# Reading a nanobody interface, one candidate at a time

Our starting design is a 117-residue nanobody with no settled place on its target, the UPF0102 protein HMPREF9443_01567 from Phascolarctobacterium. Every structure here is modelled, and every verdict on binding is predicted from those models, not measured.

Target sequence: MSTPSRSSLGKYGEDFACRYLQNMGYKLLARNFRCHRYGEIDLIVEKSGCISFIEVKTRASTRFGRPIEAVTPAKQRKIHRCAEYYLQCRGLLEQPPVLSFDVVEIIIESTAAISIRHWPHCF

Starting nanobody: QLQLVESGGGLVQAGGSMRLSCAASGFINGSLMGWHRQAPGKQRELVAKILLFYPTYDDSVKGRFTISRDNTKNTVYLQMNSLKVEDTAVYYCAASRRGGTKTKDYWGQGTQVTVSS

The two are predicted to dock like this:
């Protein structure tokens, strides 16, 4: 019996990731940017002229010590396609900024115990 | 410090094909990657570049050359078909990255491509 829904947990974790990145000096460019056939990107942020495309991974308590899940090659390709679409929409393909593809992991053990890790340039 | 190492050059007959590889020492996923060439006595010129999946080609190679990347191998490729004597040059791999507030360019050592008639 799972009390918290995965939708609620994921939204909660995304809010934390967004605040964390903004506190670290990132400017929010978009949230849940939808890319027709490739899905969506959780967060798009910018710092020092670098645009970062963020995959947020939220987990409830993990007492098993499991390692962070890698973004699968299929998911990576979808995110890269969606990033390309974002750049096209912003007219940035001809003179592109430096890009980064990051994972932000949120582990929620309780309302008082939240762990955040940011892996920049990881896919 | 990103290092780029080209390979795959050599001697080929006109009309032939050749594939160049550029191995990077680190992740290239967000970098603008490209191939340039320099023939003897000429300035280095852009041949092809790729951002994510979006390639751009010089008109002289369009339809004959294909740039691609495999981010899992940190490698960029240049497939060269229907080669002409005028394609003879040293081919260089390049990457552009932000180093703080400025863009920094990285270059490989080059690989010689010689097309014989």
């Amino acid at each position: 019996m799972s009390t918290p829904s995965r939708s609620s947990l994921g939204k909660y974790g995304e809010d934390f990731a967004c605040r964390y990145l903004q506190n670290m000096g990132y400017k929010l460019l978009a949230r849940n940017f939808r890319c027709h056939r490739y899905g969506e990107i959780d967060l798009i942020v910018e710092k020092s002229g670098c645009i970062s495309f963020i995959e947020v991974k939220t987990r409830a308590s993990t007492r098993f010590g499991r390692p962070i899940e890698a973004v699968t090659p299929a998911k990576q390709r979808k995110i890269h396609r969606c990033a390309e679409y974002y750049l096209q929409c912003r007219g940035l393909l001809e003179q592109p900024p430096v890009l980064s593809f990051d994972v932000v992991e949120i582990i929620i053990e309780s309302t008082a115990a939240i762990s955040i890790r940011h892996w920049p340039h990881c896919f | 410090q990103l290092q780029l190492v080209e390979s795959g050059g050599g001697l080929v007959q006109a009309g032939g094909s050749m594939r160049l590889s550029c191995a990077a020492s680190g992740f290239i996923n967000g970098s603008l990657m490209g191939w340039h060439r320099q023939a003897p006595g000429k300035q280095r010129e852009l041949v092809a570049k790729i951002l994510l999946f979006y390639p751009t080609y010089d008109d002289s190679v369009k339809g004959r050359f294909t740039i691609s990347r495999d981010n899992t191998k940190n490698t960029v490729y240049l497939q060269m078909n229907s080669l002409k004597v005028e394609d003879t040059a040293v081919y260089y791999c390049a990457a552009s990255r932000r180093g703080g507030t400025k863009t920094k360019d990285y270059w490989g050592q080059g690989t010689q491509v010689t097309v014989s008639s």

We rank each candidate against its parent, the best design so far. Changes are always in the binder, and numbering runs sequentially along each chain, with no antibody scheme.

## The CDR3 and CDR2 loops

Assume Arg98→Thr is introduced in CDR3. Is binding predicted to drop?

Result: No, it is predicted to stay about level, and we keep the parent. Neither design settles on the target, so we cannot say what either side chain touches.

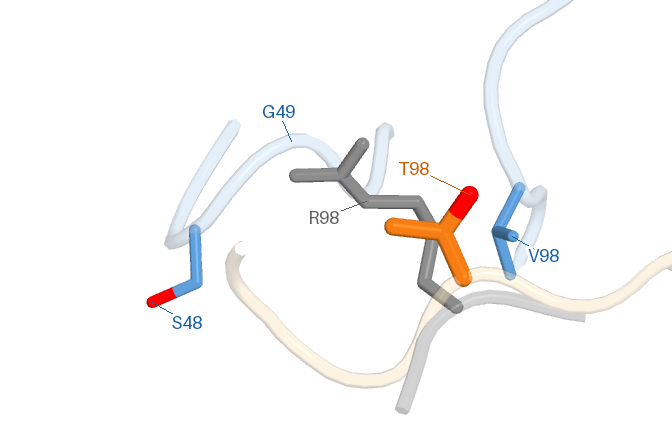
Arg98→Thr, with the old side chain gray, the new one orange, and target Ser48, Gly49 and Val98 blue. These views use one predicted model apiece and draw its polar contacts as dashes; the description keeps to bonds found in a majority of the models.

What does Leu51→Thr/Leu52→Ile/Gly100→Tyr do to the strength of the complex?

Result: It is predicted to weaken it. CDR2 gains β-branched residues and CDR3 an aromatic ring, but placement stays uncertain and no single change can be blamed.

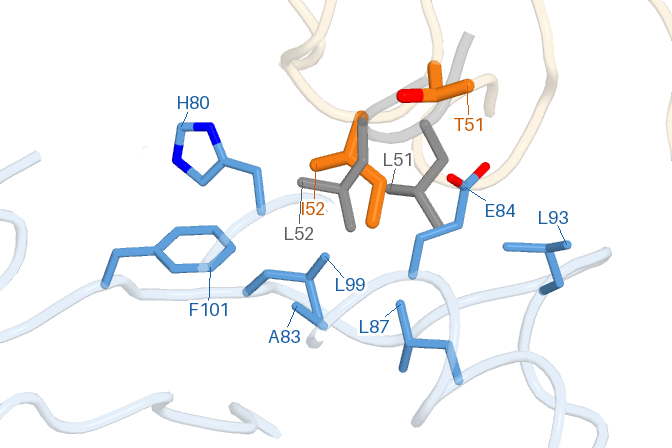
Leu51→Thr/Leu52→Ile, with target residues including His80, Leu87 and Leu99.

What is the effect of Leu51→Met/Leu52→Met/Phe53→Asp on binding?

Result: Negative, by prediction. This hydrophobic stretch of CDR2 acquires flexible side chains and a charge, with no dependable contacts to explain the decline.

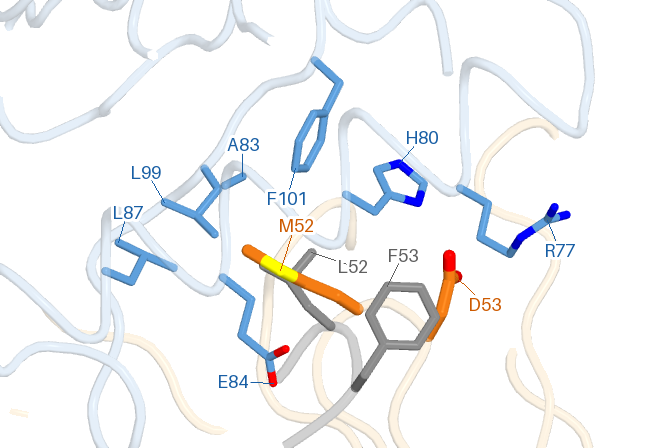
Leu52→Met/Phe53→Asp, with target residues including Arg77, His80 and Glu84.

What does Leu52→Phe alone do to affinity?

Result: It lowers predicted affinity. The position stays hydrophobic, so size or shape may be at fault, though neither model is firm enough to show it.

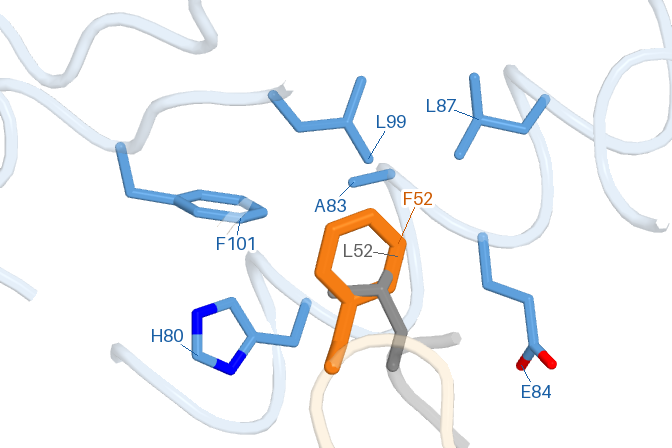
Leu52→Phe, with target residues including His80, Ala83 and Phe101.

Suppose we make Leu51→Tyr next door. Should we expect binding to drop?

Result: Yes, it is predicted to drop. A large ring with a hydroxyl replaces leucine, and the nanobody still lacks a reliable position from which to read a cause.

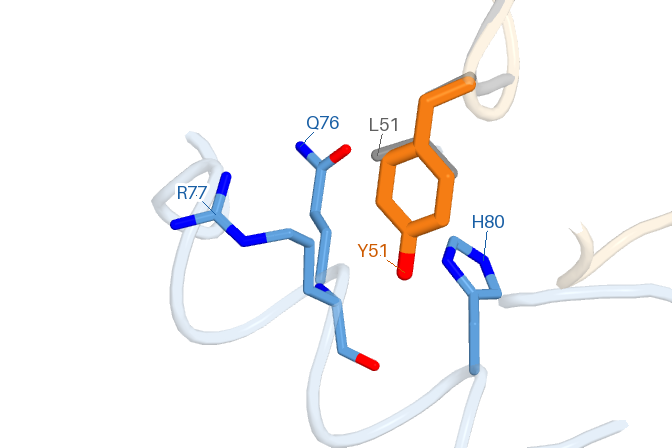
Leu51→Tyr, with the old binder laid onto the new pose near target Gln76, Arg77 and His80.

## CDR1 and its neighbours

What does Gly30→Leu/Phe53→Tyr/Gly100→Pro, one change in each CDR, do to the strength of the complex?

Result: Nothing notable is predicted, and the parent stays. Replacing glycines generally restricts a loop, but the binder's orientation remains unresolved.

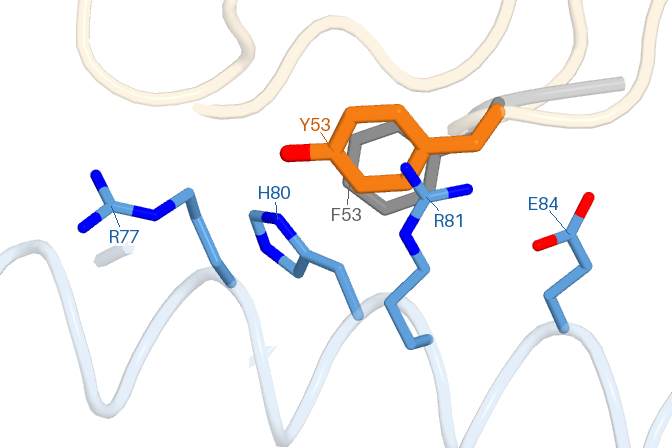
Phe53→Tyr, with target Arg77, His80, Arg81 and Glu84.

What verdict describes the effect of Gly30→Val on binding?

Result: Negative, as computed. Valine allows CDR1 fewer backbone shapes than glycine does, but there are no trustworthy contacts to tell us whether that matters here.

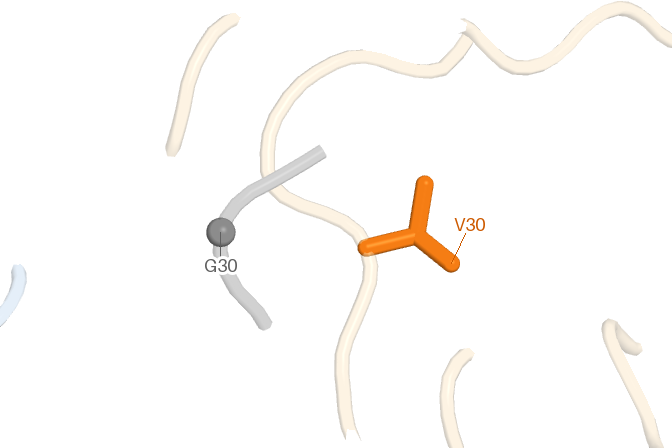
Gly30→Val, with the old binder laid onto the new pose and no target residue near enough to draw.

What does Phe27→Tyr, also in CDR1, do to affinity?

Result: It raises predicted affinity greatly, and this candidate becomes the parent. The nanobody now takes a definite position. Its Tyr27 lies against target Ser100, His121 and Phe123, and hydrogen-bonds to the backbone of target Phe101 and Phe123.

Tyrosine differs from phenylalanine only by a hydroxyl, which can both donate and accept hydrogen bonds. Because such bonds are directional, we can infer that the hydroxyl fixes the ring in place and helps orient the whole binder.

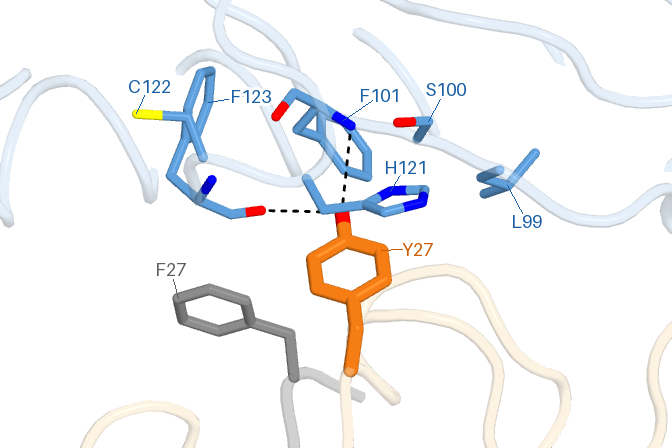
Phe27→Tyr, with target residues including Ser100, Phe101, His121 and Phe123.

## The target loop around Pro96

Assume Arg98→Thr is made in this new parent. Is binding predicted to drop?

Result: No, the prediction is again about level, and the change is not kept. Binder Arg98 hydrogen-bonds to the backbone of target Gln95, whereas threonine only grazes target Gln95 through Val98. Binder Tyr54 gains a hydrogen bond to target Glu94, which may offset the loss.

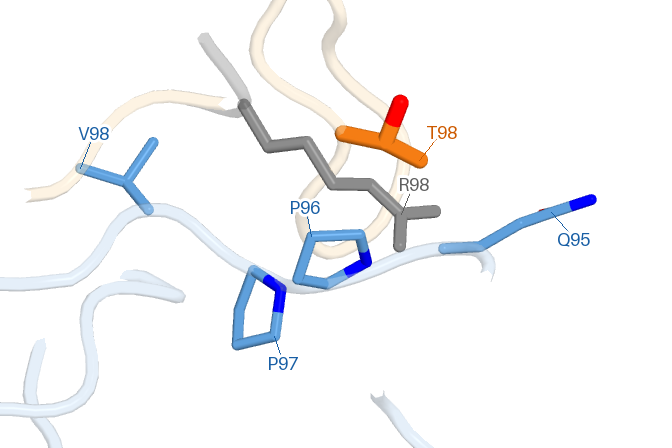
Arg98→Thr, with target Gln95, Pro96, Pro97 and Val98.

What does Leu51→Met do to the strength of the complex?

Result: It weakens the modelled complex severely. Leucine rests against target Pro96 and Leu99, while with methionine the binder loses its defined position. Hydrophobicity alone seems insufficient here, perhaps because a longer, unbranched chain fits poorly.

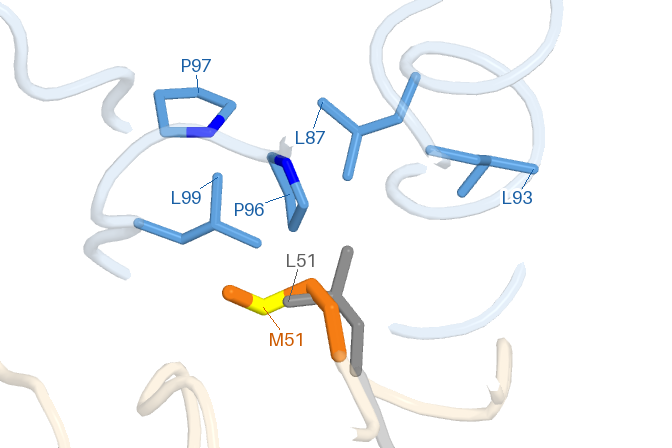
Leu51→Met, with target residues including Leu93, Pro96 and Leu99.

How does Leu32→Asp in CDR1 affect binding?

Result: Negatively, the prediction says. Both side chains touch target Pro96, so the difference probably lies in chemistry. A carboxylate gives up favourable contact with water to sit against a nonpolar ring, a cost leucine avoids.

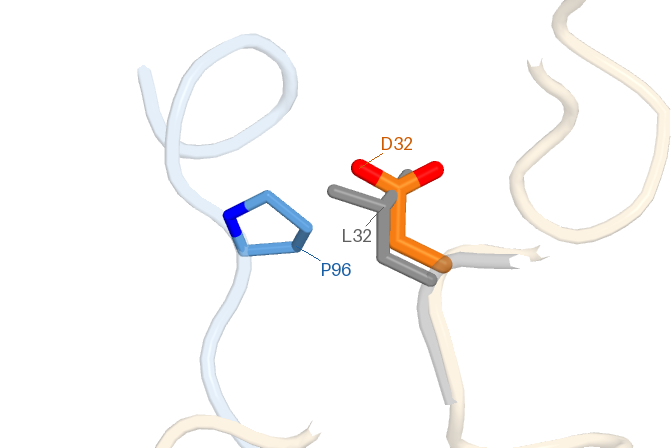
Leu32→Asp beside target Pro96.

What does Pro55→Glu in CDR2 do to affinity?

Result: It raises computed affinity, and we carry it forward. Neither residue keeps a steady hold on the target, so the effect appears indirect. Binder Lys49 gains a salt bridge with target Glu94, and binder Tyr54 gains a hydrogen bond to that same glutamate while losing its backbone bond to target Glu84. Removing proline's constraint may let CDR2 adjust.

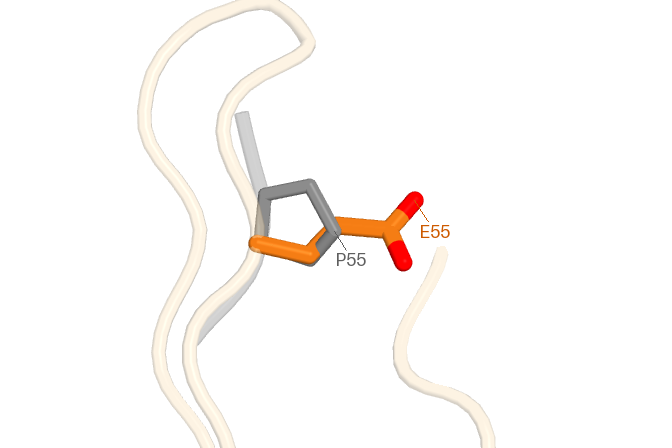
Pro55→Glu, with no target residue close enough to draw.

Suppose Arg98→Trp is introduced. Does predicted binding fall?

Result: Yes, it is predicted to fall. Tryptophan retains the main-chain hydrogen bond that this parent's Arg98 makes with target Val98, and adds packing against target Gln95 and Pro96. Binder Tyr54 regains its backbone bond to target Glu84, but binder Tyr27 loses contact with target Ser100. The bulky ring may shift the binder at a cost that its new packing cannot repay.

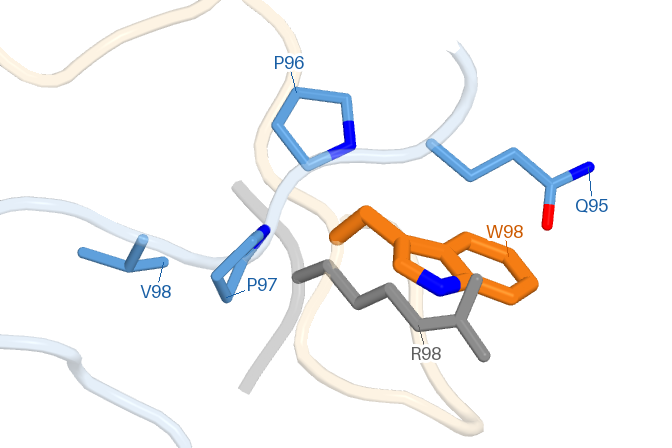
Arg98→Trp, with target Gln95, Pro96, Pro97 and Val98.

## Across the target's strand, helix and loops

What does Tyr27→Phe/Gly30→Leu/Phe53→Tyr do to the strength of the complex?

Result: It is predicted to weaken it greatly. In the parent, Tyr27 bonds to the target backbone, Gly30 pairs its main chain with that of target Leu99, and Phe53 leans on target His80 and Arg81 while its backbone bonds to target Glu84. The candidate has no reliable placement at all. The missing hydroxyl at position 27 is a natural suspect, but this comparison does not isolate it.

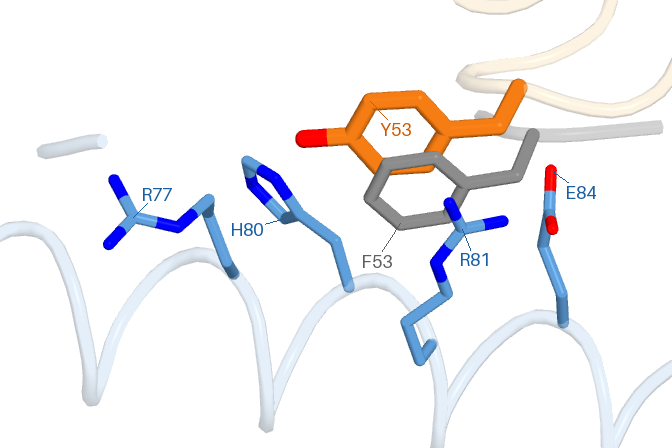
Phe53→Tyr, with target Arg77, His80, Arg81 and Glu84.

And the effect of Tyr27→Phe/Gly30→Leu/Ser96→Asn on binding?

Result: Negative, and strongly so in the prediction. Binder Ser96, in CDR3, has no lasting target contact to lose, yet the docking again becomes uncertain. This candidate shares its CDR1 changes with the previous one, which points toward that pair and the parent's bonds to the target backbone, without separating their contributions.

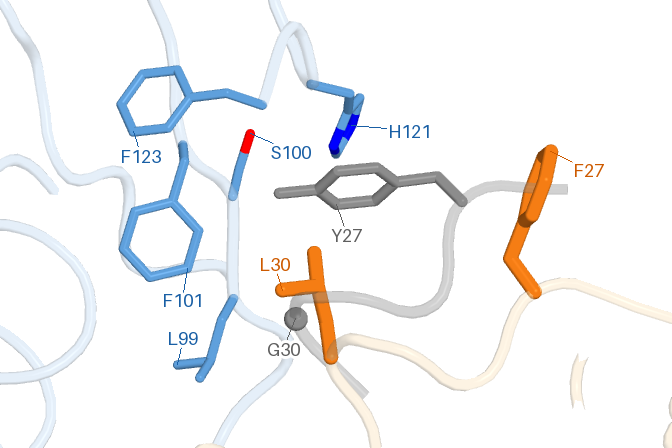
Tyr27→Phe/Gly30→Leu, with target residues including Leu99, Phe101 and Phe123.

What does Leu51→Val/Phe53→Ser/Gly99→Gln do to affinity?

Result: It raises predicted affinity, and all three changes pass to the new parent. Binder Val51 still touches target Pro96, though no longer target Leu99. Binder Ser53 gives up the ring's packing against target His80 and Arg81, keeps the backbone bond to target Glu84, and adds a side-chain hydrogen bond to it. A hydroxyl is a natural partner for a carboxylate.

In CDR3, Gly99 only brushes target Ser48 and Gly49, whereas glutamine reaches out to bond with the backbone of target Ser48 and lie against target Gly49 and Val98. Elsewhere, binder Lys49 gains a bond to the backbone of target Glu94, and binder Arg98 settles against target Pro97. The added polar contacts plausibly help, but the credit belongs to the set.

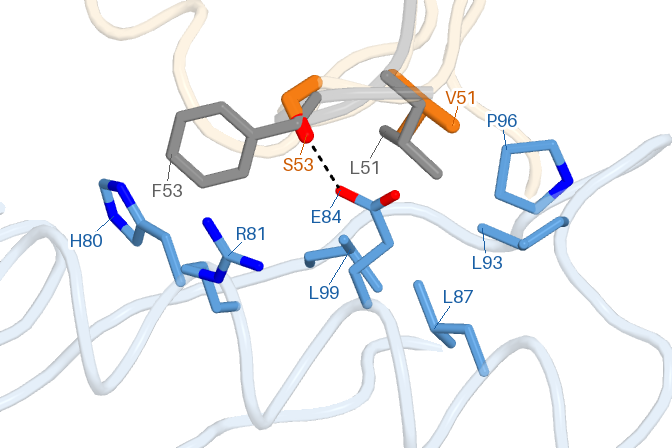
Leu51→Val/Phe53→Ser, with target residues including His80, Glu84 and Pro96.

Assume Leu32→Gly/Leu52→Val/Arg98→Ile is introduced. Is binding predicted to drop?

Result: Yes, it is predicted to drop steeply. Glycine lets go of target Pro96. Binder Leu52 nestles between the target's helix (His80, Ala83, Glu84) and strand (Leu99, Phe101), where the shorter valine reaches only His80 and Phe101. Isoleucine touches target Gly49 but forfeits arginine's bonds to the backbone of target Gln95 and Val98, along with its packing against target Pro97.

Binder Asn29 and Gln99 also lose their packing against target Phe123 and Val98, respectively. The interface seems to loosen broadly, and we cannot assign that to one change.

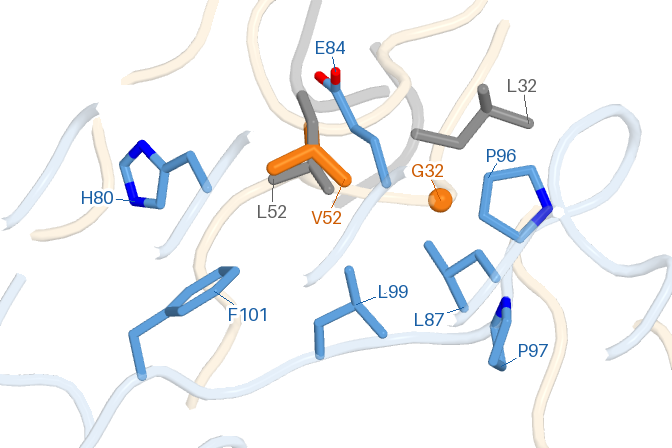
Leu32→Gly/Leu52→Val, with target residues including His80, Pro96 and Phe101.

What does Lys49→Asn in CDR2 do to the strength of the complex?

Result: It weakens the predicted complex sharply. Lysine hydrogen-bonds to the backbone of target Glu94, and with asparagine the binder no longer docks in a definite way. Asparagine can donate hydrogen bonds too, so lysine's reach, its charge or both are probably what matter.

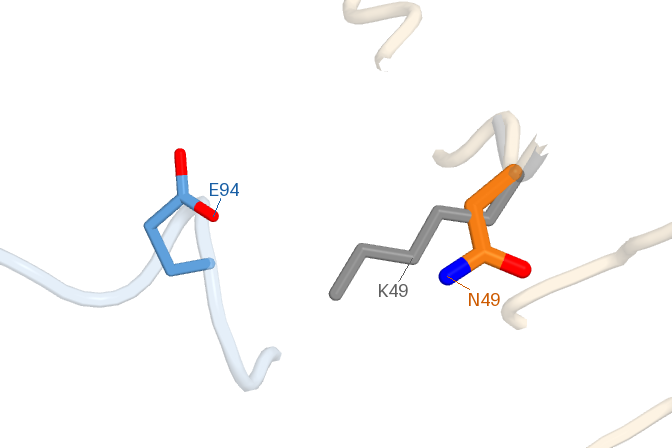
Lys49→Asn, with the variant laid onto the earlier design's pose beside target Glu94.

## The whole interface

The best design in the series carries Phe27→Tyr/Leu51→Val/Phe53→Ser/Pro55→Glu/Gly99→Gln. It has a confidently modelled interface and is predicted to bind far better than the start.

Final nanobody: QLQLVESGGGLVQAGGSMRLSCAASGYINGSLMGWHRQAPGKQRELVAKIVLSYETYDDSVKGRFTISRDNTKNTVYLQMNSLKVEDTAVYYCAASRRQGTKTKDYWGQGTQVTVSS

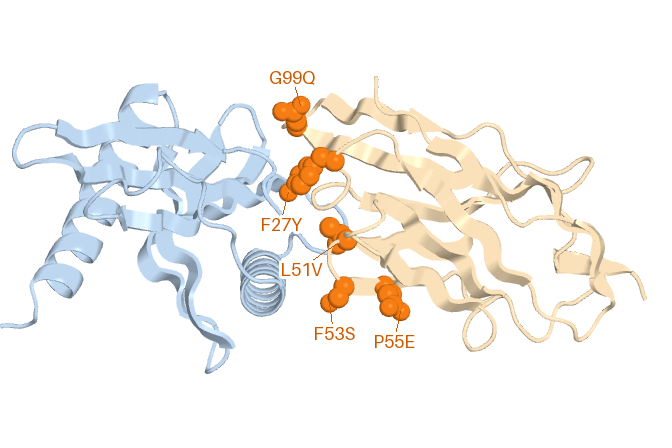
The final complex, with the target pale blue, the binder pale orange and the side chains that differ from the start as orange spheres.

So what does this target want from a binder? The predictions favour hydrogen bonds to its backbone. The clearest cases, each tested alone, are tyrosine at binder position 27 and lysine at 49. Binder Asn29, Gly30, Arg98 and Gln99 extend the pattern, although threonine scores about as well as arginine at 98.

They also favour branched aliphatic side chains against the nonpolar surface: leucine at binder position 32 and valine or leucine at 51 beside target Pro96, and leucine at 52 between helix and strand. The hydroxyls of binder Ser53 and Tyr54 meet target Glu84 and Glu94, respectively, and glutamate at binder position 55 appears to help indirectly.

The predictions argue against removing the binder's hydroxyl at 27, putting asparagine at 49, aspartate at 32, methionine at 51 or tryptophan at 98. With less certainty, since the evidence comes from combined changes or unsettled models, they also discourage replacing binder Gly30 or resizing binder Leu52.